# Minibinder replacements against a DUF6876 domain-containing protein from Aetokthonos hydrillicola

Target sequence: MSGAQEKKLKGMKMKLSDKASNLLLELRNFTGSETLFYIPPFKTFNYTEGVRYLAQEAGAYWLIQLIAGFQKDKRLKAKWEILLDFQLWKLTVNEDKTAVLCCEDGNYNVILSHKIEYTNFPLSEIELFCENQVLLLPTEH

Starting binder: MKDYEGLTFKEYEKILKKHNPNIRVYEVPMGGGRKFYFIALTEDDYYLVYNKELADFVEKLLQ

This is the structural model for those sequences.
Amino acid sequence: MSGAQEKKLKGMKMKLSDKASNLLLELRNFTGSETLFYIPPFKTFNYTEGVRYLAQEAGAYWLIQLIAGFQKDKRLKAKWEILLDFQLWKLTVNEDKTAVLCCEDGNYNVILSHKIEYTNFPLSEIELFCENQVLLLPTEH
Amino acid sequence: MKDYEGLTFKEYEKILKKHNPNIRVYEVPMGGGRKFYFIALTEDDYYLVYNKELADFVEKLLQ
């Protein structure tokens, strides 16, 4: 786990419930994946065992589907040669239950920022990587 | 313009498919009674539409 990942986890503590704290702890156990999963209707988009666990525990299959749908977005397509190789997805949940889903390239450039009017996602923040149409946890990289 | 307001998911899908039977509509629940839709016109042409905008989207698509 990198120092940046450690700092991020500490920054999230002020908003965590017992359920959220357990989820973060369990996510750290996913360091690779033997099985990839498909998400309808997207034929070429997959996710790892760690992302599946996140989706199940956080009620967040919608997040996978939203990111999968954004793979067709013109803003991603404009830089597709770079973004096919690597995308950083960040979900940040505000105290009022609004949220922002943001995609960056590997050079800290913001590719898109999508406002979500409401979510009950249990973490104040989560980062996911997308590489070659596979969504994964940073610990599975 | 609100000709398509208040319809169910199946009613919206039926209207869209009547005009183009290849359209696929995918309902994605987000929790808390909220949802969004992917409306696929082709395999490569998807529209993200939240429930509150679905009637307007259907109207614009069928113009």

All structures and effects described here were computed with a structure prediction model, not measured, and real binding may differ.

## F36→W

F36→W on the binder sent predicted binding far down relative to the parent, meaning the best design so far, here the starting sequence. F36, on the binder's second strand, had packed against L66 in a helix of the target. With tryptophan there, the candidate could not be placed on the target with confidence. The replacement kept the aromatic character, so the likely problem was fitting the larger double ring into this space. F36 stayed.

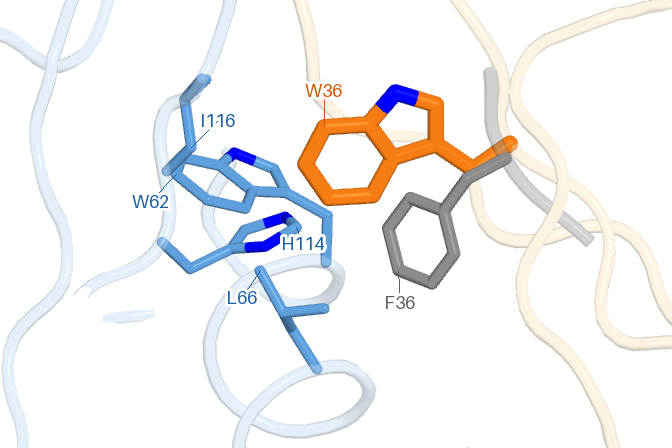
F36→W near target W62, L66, H114 and I116, with the old side chain in gray, the new one in orange and the target's residues in blue. The close-ups each come from a single predicted structure, whose polar contacts are dashed; the text goes by what most predictions agree on, which may be fewer bonds.

## F38→Q

The F38→Q candidate, modelled with the target, appeared to be a weaker binder than the parent. F38, also on the second strand, had rested against target F42, Q65 and G69, whereas the glutamine version had no dependable binding position. Glycine has no side chain and leaves an exposed patch of helix that a flat ring can cover, which a flexible, polar amide probably did poorly. The replacement was dropped.

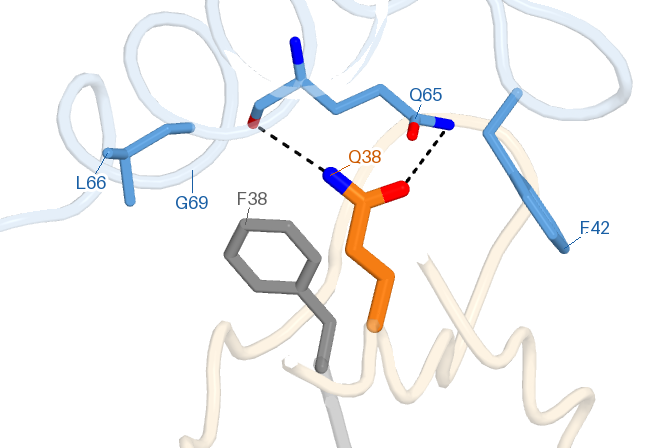
F38→Q with target F42, Q65, L66 and G69.

## K18→E and L61→I

With K18→E and L61→I made together, recognition of the target was predicted to deteriorate. Neither binder residue, K18 in the first helix or L61 in the second, had been in steady contact with the target, yet the candidate's placement became uncertain. The contacts did not explain this. The charge reversal or the β-branched isoleucine might have unsettled the binder's own fold, but their effects could not be separated. Neither was kept.

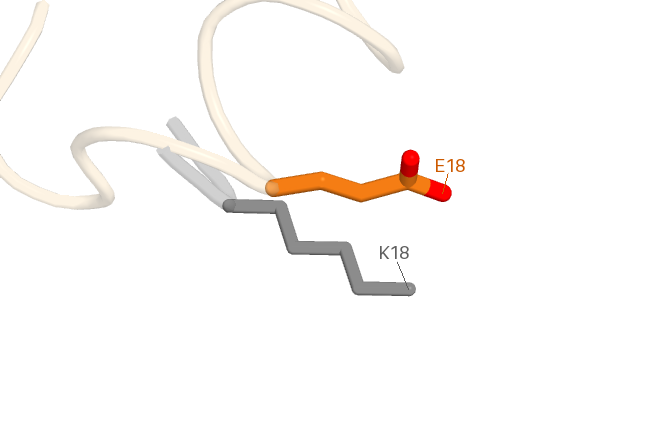
K18→E, with no target residue near enough to be drawn.

## M30→Q

M30→Q lowered predicted binding compared with the parent. From the loop after the binder's first strand, M30 had leaned on target W62, and after the replacement no reliable arrangement of the complex emerged. Glutamine is about as long as methionine but ends in an amide that prefers water, so the result suggested that W62 is better served by a nonpolar neighbour. M30 was retained.

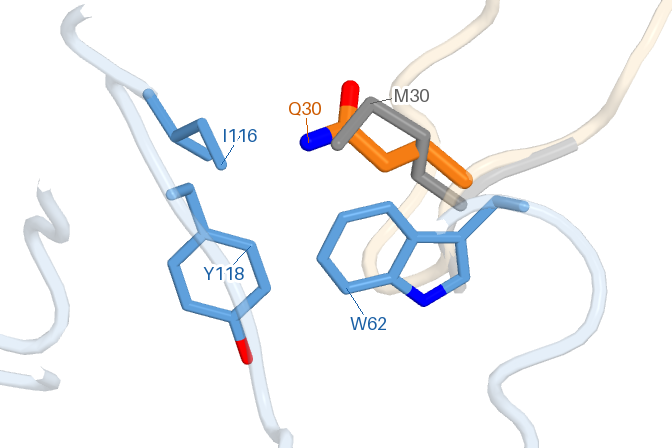
M30→Q with target W62, I116 and Y118.

## F38→W

In the modelled complex, the F38→W candidate looked like a far stronger binder. Phenylalanine had touched target F42, Q65 and G69. Tryptophan kept F42 and G69, extended the packing to L66 and F70, and formed a hydrogen bond to the backbone of Q65. The indole seemed to suit this site in two ways: its broad face covered more of the nonpolar surface, and its ring NH could donate to a backbone carbonyl, which phenylalanine cannot do. This candidate became the parent.

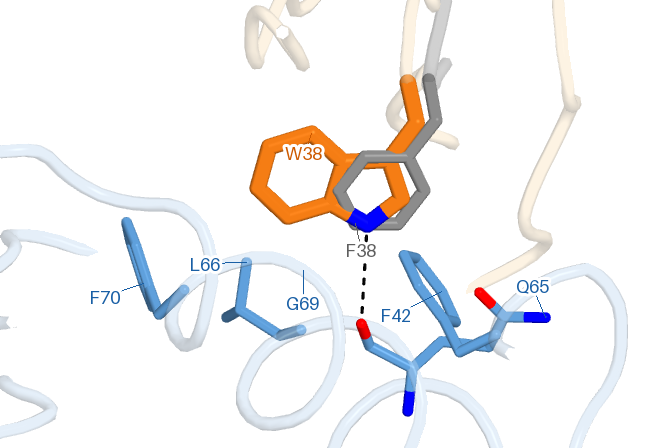
F38→W with target F42, Q65, L66, G69 and F70.

## F36→N and Y50→L

Making both F36→N and Y50→L was expected to impair recognition severely. In the new parent, binder F36 packed on target W62 as well as L66, while Y50, on the third strand, both lay against target H114 and hydrogen-bonded to it. The candidate had no convincing position on the target. Asparagine offered little nonpolar surface, and leucine lacked both the ring and the hydroxyl of tyrosine. Either could have caused the loss, and both were discarded.

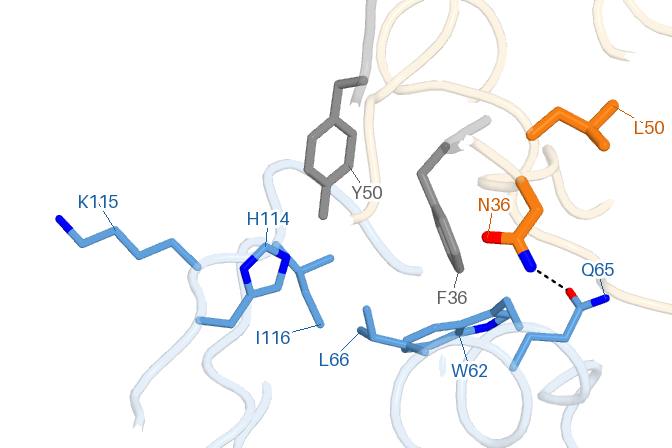
F36→N and Y50→L with target W62, Q65, L66, H114, K115 and I116.

## N51→S

N51→S left predicted binding about level with the parent. Neither asparagine nor serine at this position in the binder's second helix made lasting contact with the target. Exchanging one small polar side chain for another there apparently mattered little, and the parent kept N51.

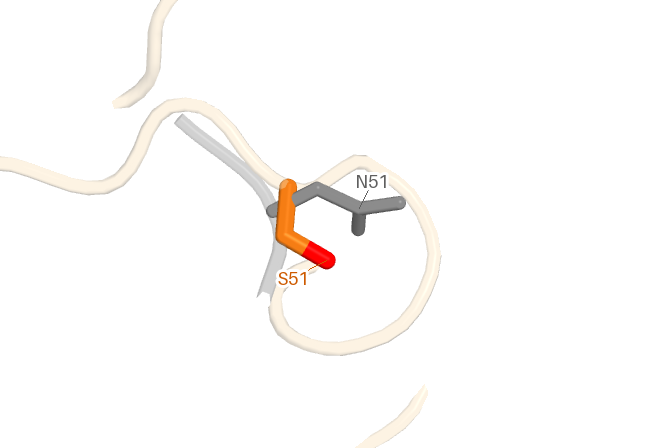
N51→S, with no target residue within drawing range.

## W38→S

Modelled with the target, the W38→S candidate came out as a much weaker binder. The binder's W38 had spanned target F42, L66, G69 and F70 and bonded to the Q65 backbone, and without it the model could not settle on a complex. Serine can form hydrogen bonds, but it is presumably far too short to fill the space or cover those nonpolar residues. W38 remained.

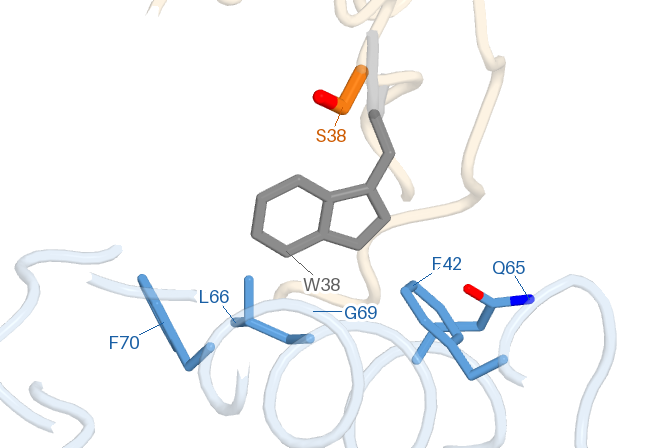
W38→S, laid onto the parent's pose, with target F42, Q65, L66, G69 and F70.

## F36→R and E43→L

When F36→R was combined with E43→L, predicted recognition deteriorated sharply. Binder F36 had packed against target W62 and L66, and binder E43, in the loop between the second and third strands, had formed a salt bridge with target K43. No trustworthy placement was found for the candidate. It put a charge at a nonpolar contact and removed one from an ion pair, both plausible costs, though neither could be blamed alone. The pair was not carried forward.

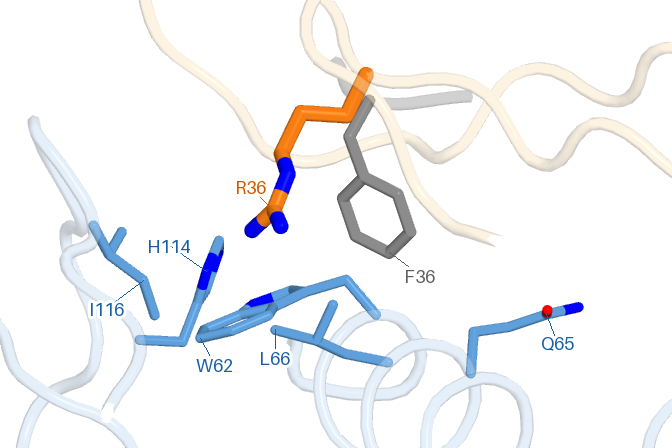
F36→R, laid onto the parent's pose, with target W62, Q65, L66, H114 and I116.

## W38→Y

W38→Y brought a large drop in predicted binding against the parent. Tyrosine packed on target F42, Q65 and G69, as the original phenylalanine had, and hydrogen-bonded to the backbone of Q65 and L66. However, it lacked tryptophan's packing on L66 and F70, and binder L48 also lost touch with target F70 and H114. Hydrogen bonding evidently did not make up for the smaller ring. Taken with phenylalanine, glutamine and serine, this pointed to broad nonpolar coverage as the main need at position 38. Tryptophan was kept.

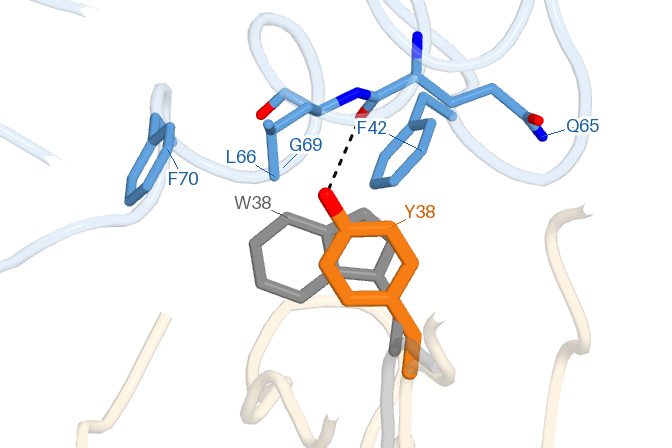
W38→Y with target F42, Q65, L66, G69 and F70.

## G32→H

The G32→H candidate seemed, in the model, to bind about as well as the parent. G32, in the loop joining the binder's first two strands, had only grazed target N120. Histidine packed against Y118 and N120 and made a hydrogen bond to N120. The added contacts brought no clear benefit, perhaps because interactions between loops at the edge of an interface compete with water and cost flexibility. The replacement was not adopted.

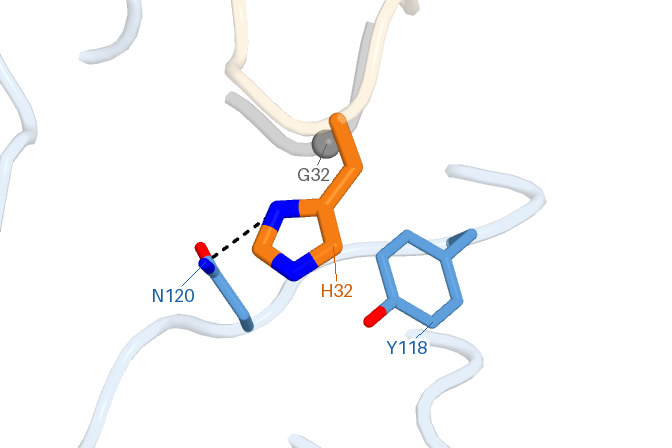
G32→H with target Y118 and N120.

## V25→I and G32→D

With V25→I and G32→D in place, recognition was predicted to improve. Position 25, on the binder's first strand, had no steady contact with the target as either valine or isoleucine. D32 packed against target Y118, where glycine had merely brushed N120. Histidine had also reached Y118 without a gain, so that contact was not a sufficient explanation. Isoleucine may have firmed up the binder's fold, or aspartate may have suited the loop, but neither was tested alone. Both entered the new parent.

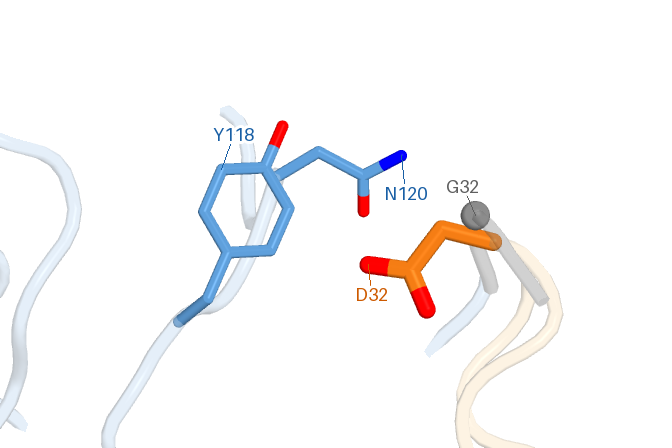
G32→D with target Y118 and N120.

## F36→I

F36→I cut predicted binding to far below the parent's. Where the binder's phenylalanine had packed on target W62 and L66, isoleucine scarcely reached L66. Elsewhere, binder D32 lost its contact with target Y118, L48 came away from target F70, and the backbone of binder E43 lost a hydrogen bond to target K72. New hydrogen bonds, from the backbone of binder E27 to target Q65 and from binder Y50 to the backbone of target K115, did not compensate. The shorter, branched side chain apparently left a gap and let the interface shift. F36 was retained.

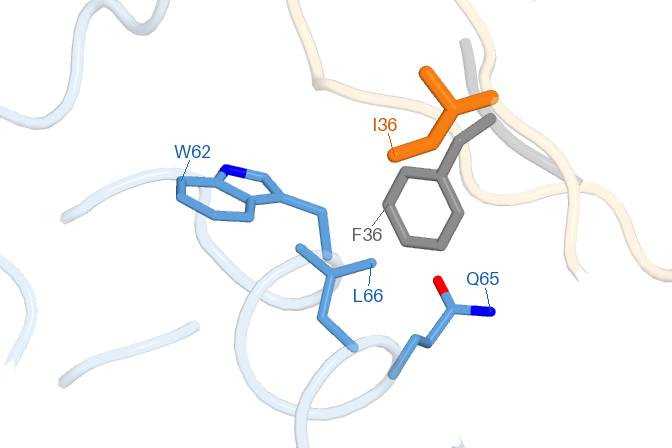
F36→I with target W62, Q65 and L66.

## P29→Y

As modelled, the P29→Y candidate appeared much the same a binder as its parent. P29, on the binder's first strand, made only glancing contact with target W62, and tyrosine did no more. In a strand, neighbouring side chains point to opposite faces, so with residue 28 facing the target, the new ring probably pointed away. Proline stayed.

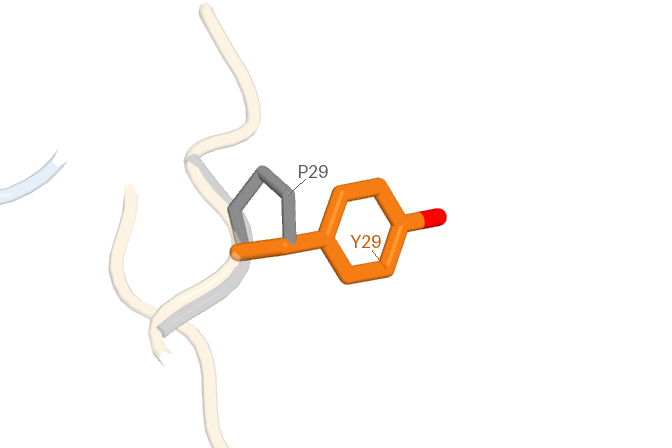
P29→Y, with no target residue close enough to appear.

## V28→F

Once V28→F was made, recognition of the target was expected to improve. Valine, on the binder's first strand, had packed on target W62 and Q65. Phenylalanine kept Q65 and exchanged W62 for P41 and F42, loop residues whose rings make good partners for an aromatic side chain.

Other contacts moved too. Binder F36 added packing on target Q65, D44 gained a salt bridge to target K77, and the backbones of binder Y46 and target K72 formed a hydrogen bond. The contact of binder D32 with Y118 and the backbone hydrogen bond from binder E43 to K72 were lost. The larger ring may have seated the binder more snugly toward the P41 and F42 side. This candidate became the parent.

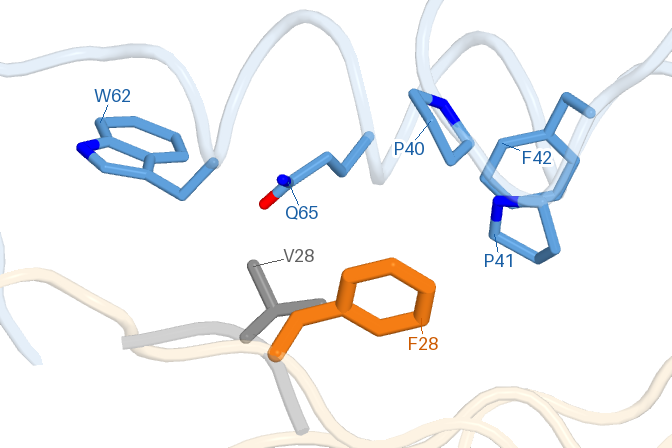
V28→F with target P40, P41, F42, W62 and Q65.

## F36→L

F36→L took predicted binding far down from the parent. Binder F36 had by then been packing on target W62, Q65 and L66, and the leucine candidate yielded no well-defined complex. Leucine is hydrophobic and lacks isoleucine's β-branch, yet it could not stand in either. Together with the tryptophan result, this suggested a site matched to the size and flat shape of a phenyl ring. The replacement was dropped.

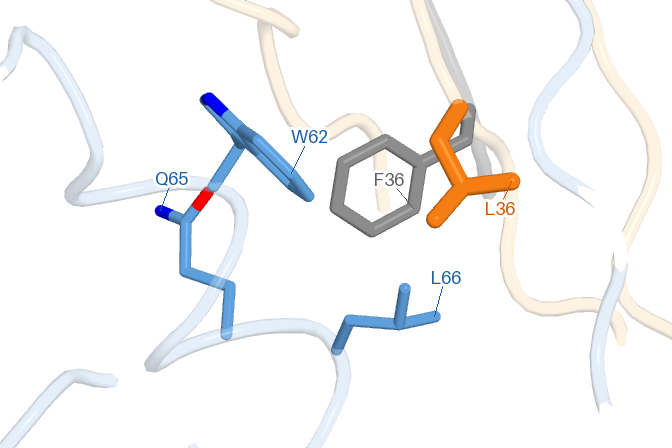
F36→L with target W62, Q65 and L66.

## The best design and what the target wants

The best design carried V25→I, V28→F, G32→D and F38→W. It was predicted to bind far better than the starting binder, and its interface was modelled with confidence.

Final binder: MKDYEGLTFKEYEKILKKHNPNIRIYEFPMGDGRKFYWIALTEDDYYLVYNKELADFVEKLLQ

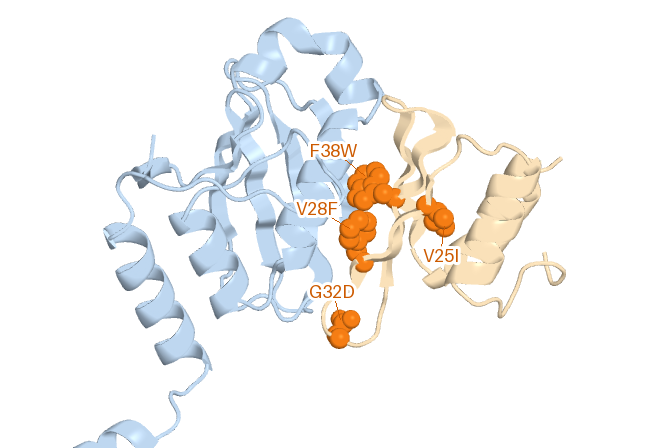
The whole final complex, with the target in pale blue, the binder in pale orange and the side chains that differ from the start as orange spheres.

The predictions favored aromatic side chains on the binder's strands, each sized to its part of the target. Position 38 did best with tryptophan, covering target F42, L66, G69 and F70 and bonding to the Q65 backbone. Position 36 called for phenylalanine against target W62, Q65 and L66, and every alternative tried there, alone or in a pair, fared far worse. Position 28 preferred phenylalanine to valine, reaching target P41 and F42, and position 30 preferred methionine to glutamine beside target W62.

Around this core, binder Y26 packed on target P41, R34 on Y118, Y46 on F42 and K72, and L48 on L66, F70 and H114, while Y50 packed on and hydrogen-bonded to H114. Binder D44 paired with target K72 and K77, and binder K52 with target E117. These residues were never varied singly, so their individual worth remained untested.

The predictions argued against smaller or polar side chains at binder positions 36 and 38, against extra bulk at 36, and against trading nonpolar packing for hydrogen bonds. Single replacements at 29, 32 and 51 made little difference, but the paired changes at 18 and 61 warned against assuming that residues outside the interface are free to vary.